Client: The target is a lipocalin family protein from Sebaldella: MKNLYIILLLLFVLSCSSNKVELKKLENFNSEKYLGKWYEIARIDNRFEKNLINATAEYSLNEDGSIKVVNKGYDKIKNKEKTAEGKAKIIDNGLLKVYFIPFFGGDYNVLYVDNDYQYAAVGGGTENYLWILSREQTMENDVYKKLVDIAQKRGYNTELLQKF

The starting nanobody, numbered sequentially along its chain, is: EVQLVESGGGLVQTGGSLRLSCTASGSISNFLFIGWYRQVPGTQYELVAGITIDGRIRYEDSVKGRFTISRDNAKNTLYLQMNSLKPEDTGMYYCAGLSGDTYKPSWGQGTQVTVSS

Here is the predicted structure of the unmutated complex.
């Protein structure tokens, strides 16, 4: 009985008023091709990126084999650029854990990436953490709709997406 | 940019107690995560205890039941009550957190805890 109560408490705390999403590896994911710069086409707004526009993420290899993460955005309220630096560990194909301080990290699930690694959908561990990414600052509408449909089928609250 | 300053370290005998304090230059309630780390000589950091912004608390297994983390948001202070101290608790203790305002980690200077036999 104690284990059941602990499980229920963890689910409540982890959800942050949202439901947990099952994380799944992505077959044939190539982490080296995923490196480099990504533009944020859309997101479900979150406390990490509140008021940020022109958001980008850049991934590169560290000497120890972890992935360096550099997230940037412009804070439209404070009128200044913000940068967050972190590290990602590969857990499995398309499953990462991103840390901005040791031992505290967020889930990063590549839900889809095209064969040329030009656009991607990325989800977190709950339904309200979702990003639509592109190598370019824009995305064709048909591509965008495809990524949104994939994320919706995976359990993300796509009606909350904000396109930039 | 948020500064963290630790205090309360020192020399104590096995079985003794210490209370560490960490005062922040800004609001501690805006930290996405804040906690106590320690570095045992010759090793990497380990998380001793931490609090998430939503109030969830984590403890390293070897300190659970002996250490208590708490915070006072009105005083912008994080605490670590350390009871039943053991020689293996010896190390440099750091207050550290990820600010929700700056998205940058902040680390204190560290405070030495030495537990003698």
């Amino acid at each position: 009985m104690k284990n059941l109560y602990i499980i229920l408490l963890l689910l409540f705390v982890l959800s942050c008023s949202s439901n947990k999403v099952e994380l799944k590896k992505l077959e044939n994911f190539n982490s080296e091709k995923y490196l480099g710069k990504w533009y944020e086409i859309a997101r479900i707004d979150n406390r990490f990126e509140k008021n940020l526009i022109n958001a980008t993420a850049e991934y590169s290899l560290n000497e120890d084999g972890s992935i360096k993460v550099v997230n940037k955005g412009y804070d439209k309220i404070k009128n200044k650029e913000k940068t967050a630096e972190g590290k990602a560990k590969i857990i499995d194909n398309g499953l990462l854990k991103v840390y901005f301080i040791p031992f505290f990290g967020g889930d990063y699930n590549v839900l889809y990436v095209d064969n040329d690694y030009q656009y991607a959908a990325v989800g977190g561990g709950t339904e309200n953490y979702l990003w639509i990414l592109s190598r370019e600052q824009t995305m064709e509408n048909d591509v965008y709709k495809k990524l949104v449909d994939i994320a919706q089928k995976r359990g993300y609250n796509t009606e909350l997406l904000q396109k930039f | 940019e948020v500064q963290l300053v630790e205090s309360g370290g020192g020399l104590v005998q096995t079985g003794g107690s210490l209370r560490l304090s960490c005062t922040a230059s800004g609001s501690i309630s805006n930290f996405l995560f804040i906690g106590w780390y320690r570095q045992v000589p010759g090793t990497q950091y380990e998380l001793v205890a931490g609090i998430t912004i939503d109030g969830r608390i984590r403890y390293e297994d070897s300190v659970k039941g002996r250490f208590t983390i708490s915070r006072d948001n009105a005083k912008n202070t994080l605490y670590l009550q350390m009871n039943s101290l053991k020689p293996e608790d010896t190390g440099m203790y750091y207050c550290a957190g990820l600010s929700g305002d700056t998205y940058k980690p902040s680390w204190g200077q560290g405070t030495q805890v030495t537990v003698s036999s």

Consultant: None of these binders has been made or tested, so every structure and binding effect is a prediction.

Client: Weaker or stronger: the binder with F33Y?

Consultant: Weaker, by prediction. The binder's Phe33, in CDR1, packs against the target's Phe104. Tyrosine keeps that contact and also reaches the target's Ile101, so lost packing does not explain the drop. Its hydroxyl may be poorly accommodated among these nonpolar side chains. The starting design remains the parent, the best so far and the basis for the next mutant.

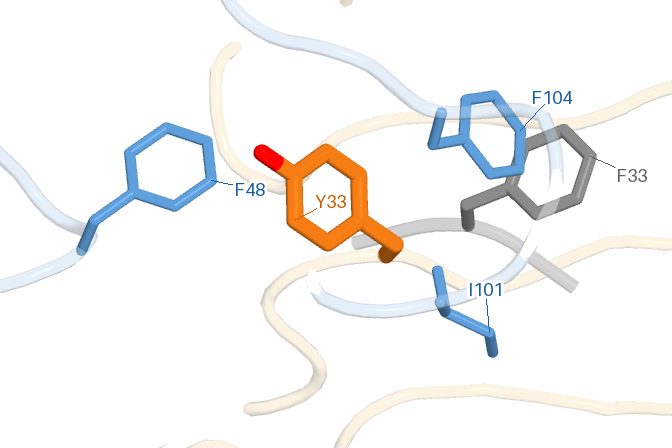
F33Y near the target's Phe48, Ile101 and Phe104, with the old side chain gray, the new one orange and target residues blue. Only one of the repeated predictions is pictured each time, with dashes for its possible hydrogen bonds; the text goes by what most predictions agree on, which may be fewer bonds.

Client: Tell me if F33E compromises binding.

Consultant: Yes, predicted binding is badly compromised. The ring that lies against the target's Phe104 becomes a charged side chain, and the mutant has no reliable modelled pose. In this parent, the aromatic contact may help hold the binder in place.

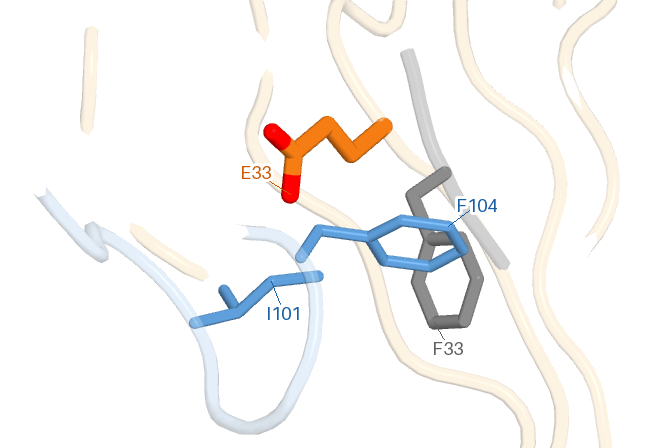
F33E beside the target's Ile101 and Phe104.

Client: Is complex formation favoured or disfavoured by L32K+T52A?

Consultant: Strongly disfavoured in the prediction. The binder's Leu32 rests on the target's Arg47 and Phe48, while Thr52, in CDR2, meets the target's Phe104. Lysine could bring a positive charge near that arginine, and alanine offers less packing surface. With both changed and no dependable pose, I cannot apportion the loss.

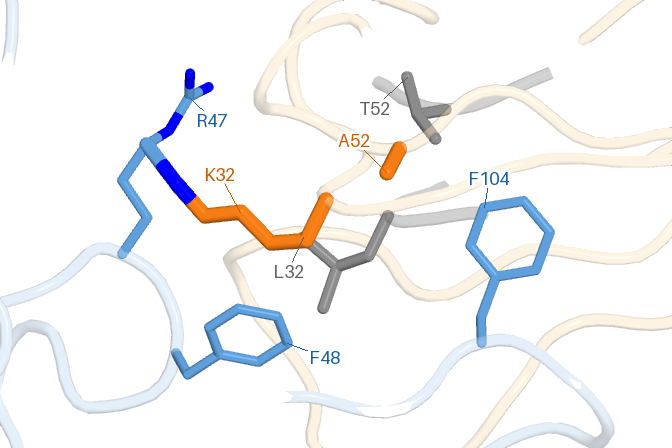
L32K+T52A with the target's Arg47, Phe48 and Phe104.

Client: How does F33L+D54F compare with the parent in affinity?

Consultant: Its predicted affinity falls far short. Leucine keeps binder position 33 hydrophobic but removes the flat ring facing the target's Phe104. Asp54, in CDR2, has no consistent target contact, so phenylalanine there might simply be left exposed. The complex is too uncertain to show which replacement matters.

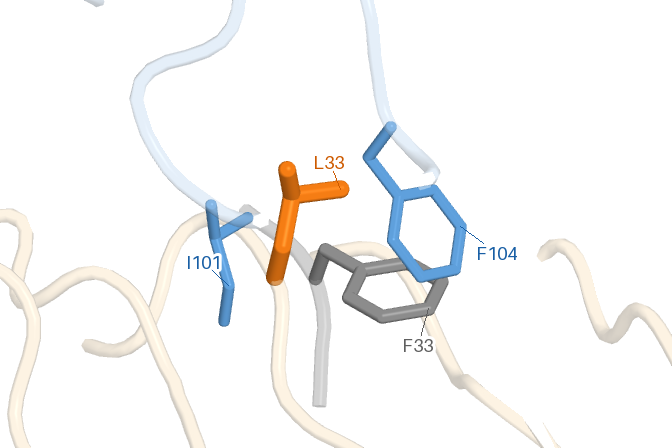
F33L near the target's Ile101 and Phe104.

Client: Does L32Y+Y103E make a weaker or a stronger binder?

Consultant: A much weaker one is predicted. The binder's Tyr103, in CDR3, hydrogen bonds to the backbone of the target's Phe48 and packs against Phe48, Lys82 and Ala84. Glutamate can supply neither the ring nor the hydrogen bond donor. Tyrosine at binder position 32 may also crowd the target's Arg47 and Phe48, but no trustworthy pose emerges to check this.

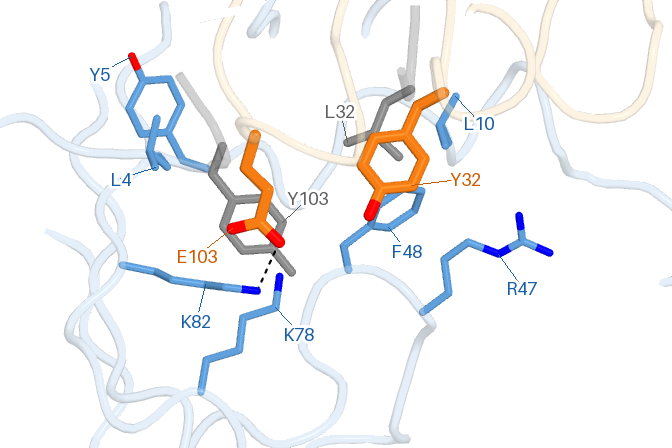
L32Y+Y103E with target residues including Arg47, Phe48, Lys78 and Lys82.

Client: Tell me whether F33L+Y103K compromises binding.

Consultant: Yes, severely, according to the prediction, and the binder's placement becomes uncertain. It gives up the ring against the target's Phe104 and the ring among the target's Phe48, Lys82 and Ala84. Both charges have now fared poorly at binder position 103, which suggests a need for an aromatic, although each comes with a second replacement.

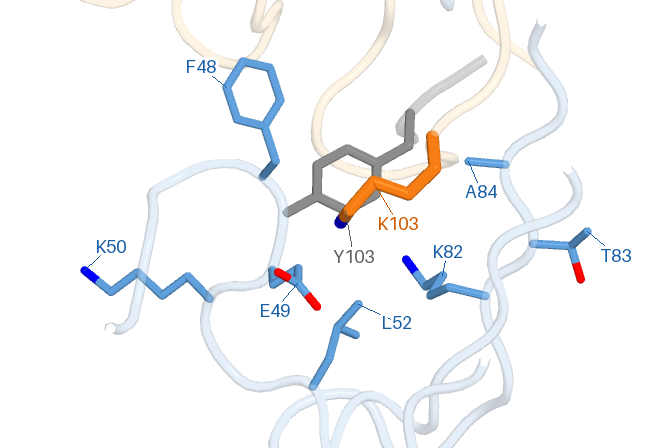
Y103K among target residues including Phe48, Leu52, Lys82 and Ala84.

Client: Does L32M+L98V favour or disfavour the complex?

Consultant: The prediction disfavours it. The binder's Leu32 covers the target's Arg47 and Phe48, and Leu98, in CDR3, meets the target's Phe100. Methionine is more flexible than leucine and valine is shorter, so shape may matter as well as hydrophobicity. That is tentative, since the mutant does not settle into a clear pose.

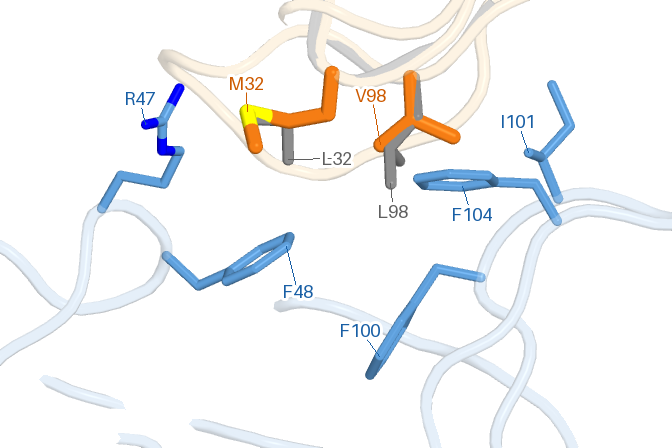
L32M+L98V laid onto the parent's pose, with target residues including Arg47, Phe48 and Phe100.

Client: I would like to know how D101K+P105F compares with the parent.

Consultant: It falls well below the parent in computed affinity, with no credible pose. In CDR3, Asp101 makes a backbone hydrogen bond to the target's Lys82, and Pro105 sits against the target's Ile101. Lysine could retain a backbone bond, but it adds positive charge beside a lysine-rich stretch of the target. Phenylalanine may be too bulky for the proline's place.

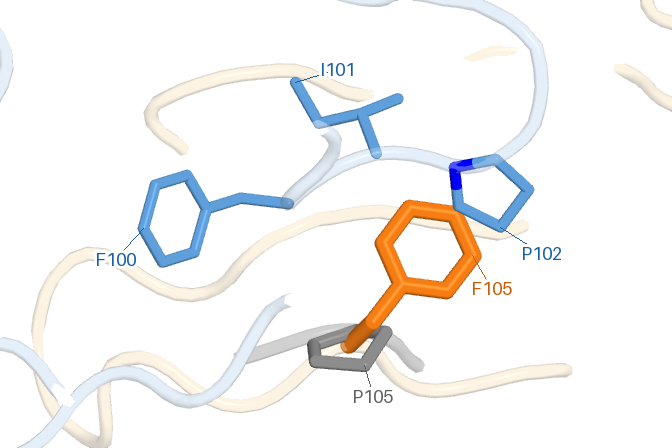
P105F beside the target's Phe100, Ile101 and Pro102.

Client: Weaker or stronger with K104D+P105A?

Consultant: Far weaker, as modelled. The binder's Lys104 only grazes the target's Thr83, so its contacts say little about the charge reversal. Alanine at binder position 105 offers less surface to the target's Ile101. Either replacement might disturb CDR3, and the resulting pose is too doubtful to interpret.

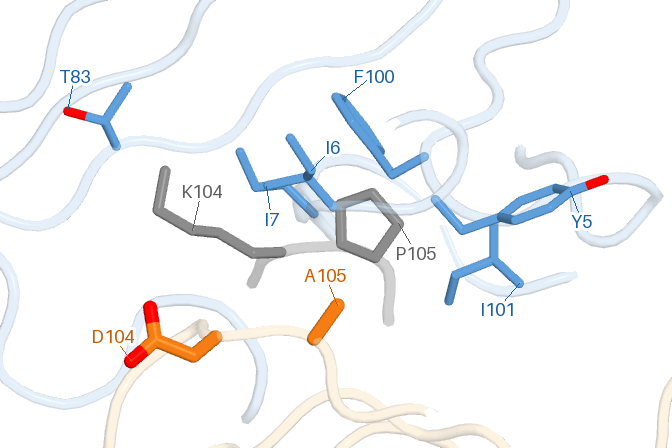
K104D+P105A with target residues including Thr83, Phe100 and Ile101.

Client: Tell me if R56S compromises binding.

Consultant: No, predicted binding is essentially intact. Neither arginine nor serine at this CDR2 position holds a lasting contact with the target, which probably explains the tolerance. With nothing gained, the starting design is still the parent.

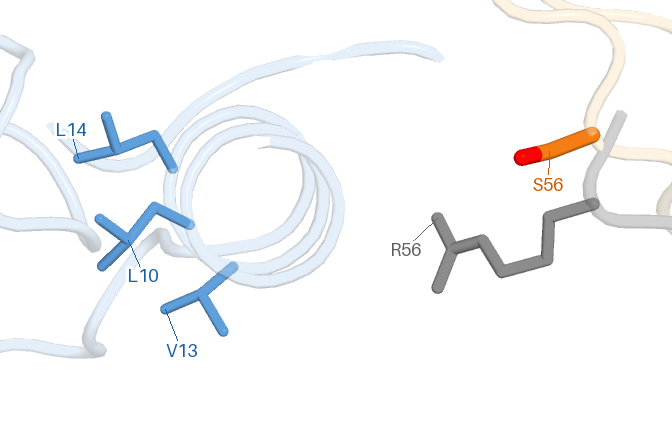
R56S shown with the target's Leu10, Val13 and Leu14.

Client: Is complex formation favoured or disfavoured by T52D+Y103W?

Consultant: Favoured, the prediction says. Tryptophan at binder position 103 preserves the hydrogen bond to the target's Phe48 backbone and the packing on Lys82 and Ala84, though not the packing on Phe48. Like tyrosine, it combines a flat ring with a donor, which may be what this site needs. The binder's Asp52 only brushes the target's Phe104, where threonine packs against it.

Elsewhere, the binder's Asp54 gains a salt bridge to the target's Arg47 and its Leu32 reaches the target's Phe104, while its Leu98 leaves the target's Phe100. Neither replacement can be credited alone, and both go into the new parent.

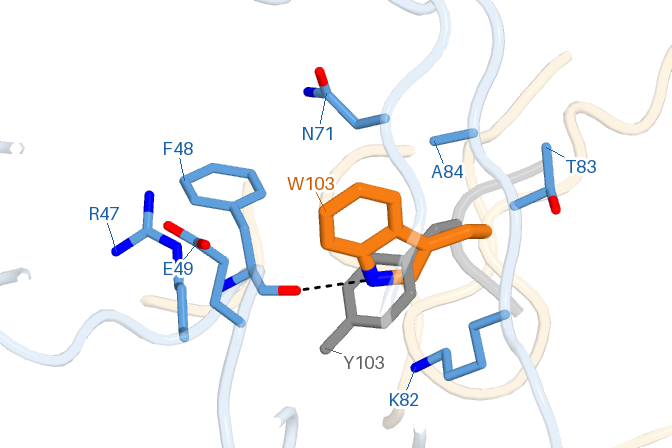
Y103W among target residues including Phe48, Asn71, Lys82 and Ala84.

Client: How does I53N+D54Q compare with this parent in affinity?

Consultant: It is predicted to fall short. In CDR2, Ile53 packs along the target's Arg47, and Asp54 pairs with that arginine's charge. Asn53 offers a hydrogen bond in place of the packing, while neutral Gln54 scarcely reaches the arginine. The new bond apparently does not repay the combined loss, so the parent stays.

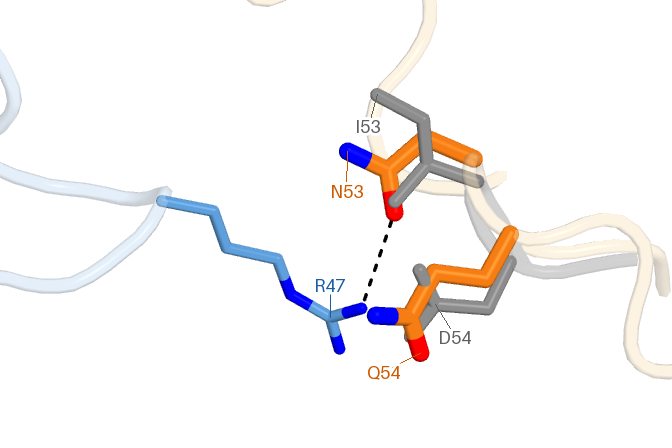
I53N+D54Q beside the target's Arg47.

Client: Weaker or stronger: the current parent with F33E?

Consultant: Much stronger, by prediction. Glutamate still packs on the target's Phe104, presumably through its methylene groups, and the surrounding contacts shift. The binder's Ser29 and Phe31 gain backbone hydrogen bonds to the target's Arg47, and its framework Leu47 reaches the target's Phe104. The binder's Leu32 and Leu98 lose contact with that phenylalanine, and the Asp54 salt bridge disappears.

The same replacement is predicted to be very damaging in the starting design, so its effect depends on T52D, Y103W or both. Perhaps they secure the binder enough for CDR1 to settle differently without the ring. F33E is carried forward.

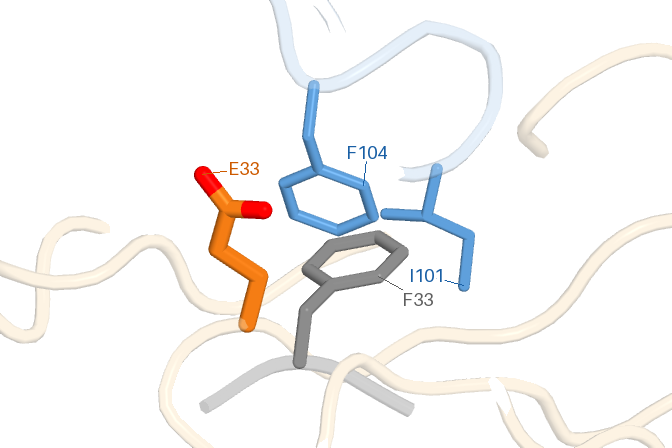
F33E with the target's Ile101 and Phe104.

Client: Tell me if R56K+R58Y compromises binding.

Consultant: It doesn't; it strengthens predicted binding, although the contacts do not explain why. The binder's Arg58 hydrogen bonds to the backbone of the target's Phe103, whereas Tyr58 has no stable contact. Its Arg56 lightly touches the target's Thr126, and Lys56 lies near the target's Lys20, a pairing of like charges that would normally cost something. Both CDR2 replacements join the parent.

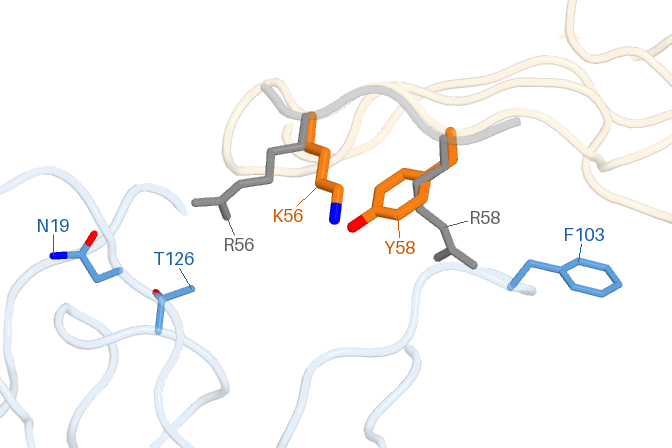
R56K+R58Y with the target's Asn19, Phe103 and Thr126.

Client: Is the complex favoured or disfavoured by G35N?

Consultant: Heavily disfavoured in the model. The binder's Gly35, in CDR1, makes only glancing contact with the target's Phe104, and asparagine packs against it. The binder's Tyr58 also gains that contact and its Glu33 reaches the target's Ile101, but its Asp52 loses Phe104. Added contacts need not help: glycine probably leaves room for the target's ring, and a polar amide intrudes on it.

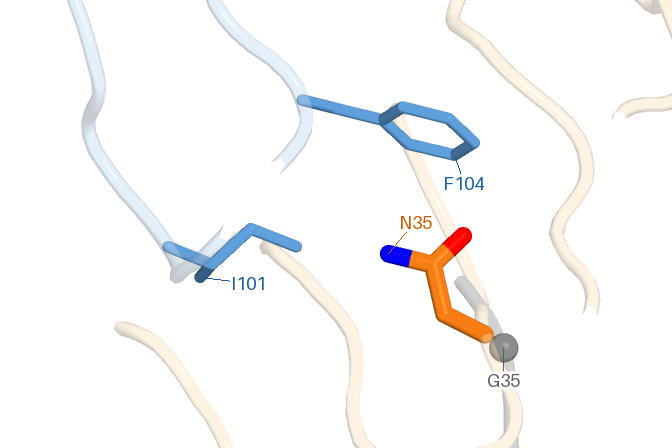
G35N next to the target's Ile101 and Phe104.

Client: Where does I51E+P105V stand against the parent in affinity?

Consultant: It matches the parent closely in the prediction. Binder position 51, in CDR2, hardly meets the target's Phe104 as either residue, and Val105 takes over the proline's packing on the target's Ile101, so a compact hydrophobic side chain seems sufficient there. The binder's Glu33, Tyr58 and Asp101 gain packing on the target's Ile101, Phe104 and Lys78 respectively, without net benefit. Neither replacement is kept.

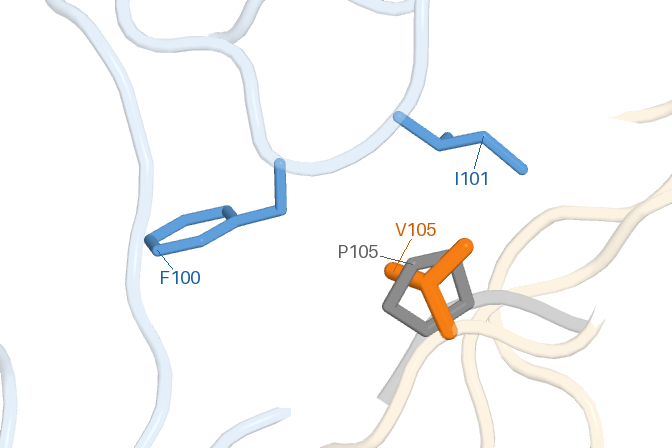
P105V beside the target's Phe100 and Ile101.

Client: Weaker or stronger: the binder with F31Y+G97P?

Consultant: The predicted binding is far weaker, with no reliable pose. The binder's Phe31 bonds to the target's Arg47 through its backbone, which tyrosine could also do in principle. Gly97, in CDR3, just skims the target's Ile101, and proline would restrict the backbone and remove its amide hydrogen. That makes proline the likelier cause, though the pair cannot prove it.

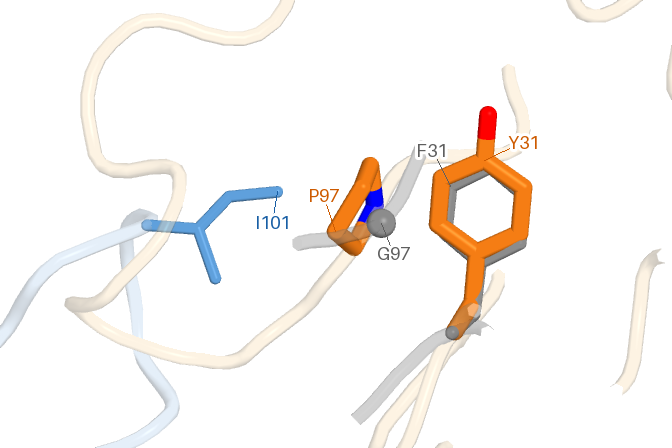
F31Y+G97P laid onto the parent's pose, near the target's Ile101.

Client: Tell me whether G50E compromises binding.

Consultant: Yes, predicted binding is severely compromised, and the pose is no longer dependable. Like Gly35, the binder's Gly50, in CDR2, sits at the edge of contact with the target's Phe104. Glutamate probably puts bulk and charge into space that the ring needs. The parent is unchanged.

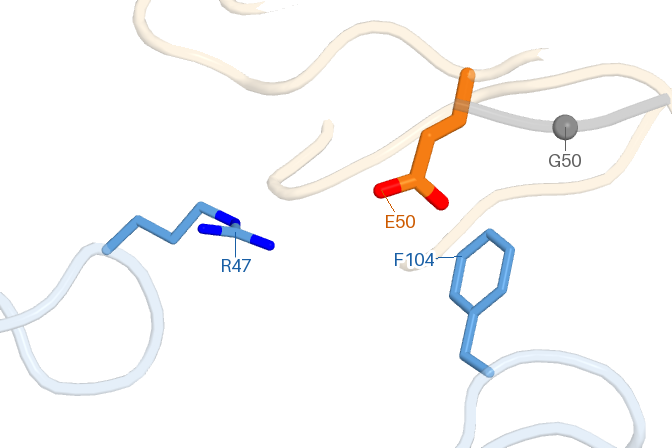
G50E with the target's Arg47 and Phe104.

Client: Which design comes out best overall?

Consultant: The one carrying F33E+T52D+R56K+R58Y+Y103W. Its modelled interface is confident, and it is predicted to bind far better than the starting design.

Its sequence is: EVQLVESGGGLVQTGGSLRLSCTASGSISNFLEIGWYRQVPGTQYELVAGIDIDGKIYYEDSVKGRFTISRDNAKNTLYLQMNSLKPEDTGMYYCAGLSGDTWKPSWGQGTQVTVSS

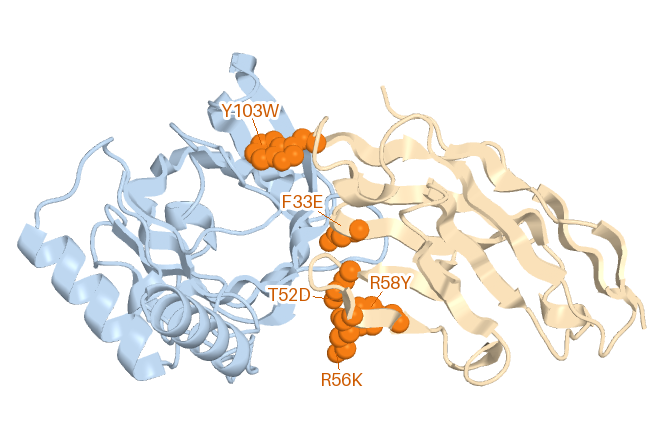
The final complex, with the target pale blue, the binder pale orange and side chains that differ from the start as orange spheres.

Client: What does this target want from a binder?

Consultant: The predictions favour an aromatic hydrogen bond donor at binder position 103. Tryptophan there bonds to the target's Phe48 backbone and, in the final complex, packs among its Phe48, Leu52, Asn71, Lys72 and Lys82 to Ala84. The binder's neighbouring Gly100 and Lys104 hydrogen bond to the target's Lys82 and Thr83, and its Asp101 forms a salt bridge with the target's Lys78.

The target's hydrophobic loop, Phe100 to Phe104, is met by nonpolar surfaces from the binder's Tyr37, Leu47, Leu98, Pro105 and Trp107, with Tyr37 also bonding to the backbone of the target's Pro102. The binder's Glu33 and Asp52 lie against the target's Phe104, but that glutamate is favoured only once T52D+Y103W is present.

Around the target's Arg47 and Phe48, the predictions favour hydrophobic packing from the binder's Leu32 and Ile53, with backbone hydrogen bonds to the arginine from Ser29, Phe31 and Ile53. The binder's Asp54 ends up hydrogen bonded to the target's Tyr129.

They argue most directly against filling the space at the binder's Gly35 and Gly50. On the less certain evidence of paired replacements, they also disfavour a charge at binder position 103, proline at 97, lysine at 101, a bulky ring at 105 and replacing Leu32.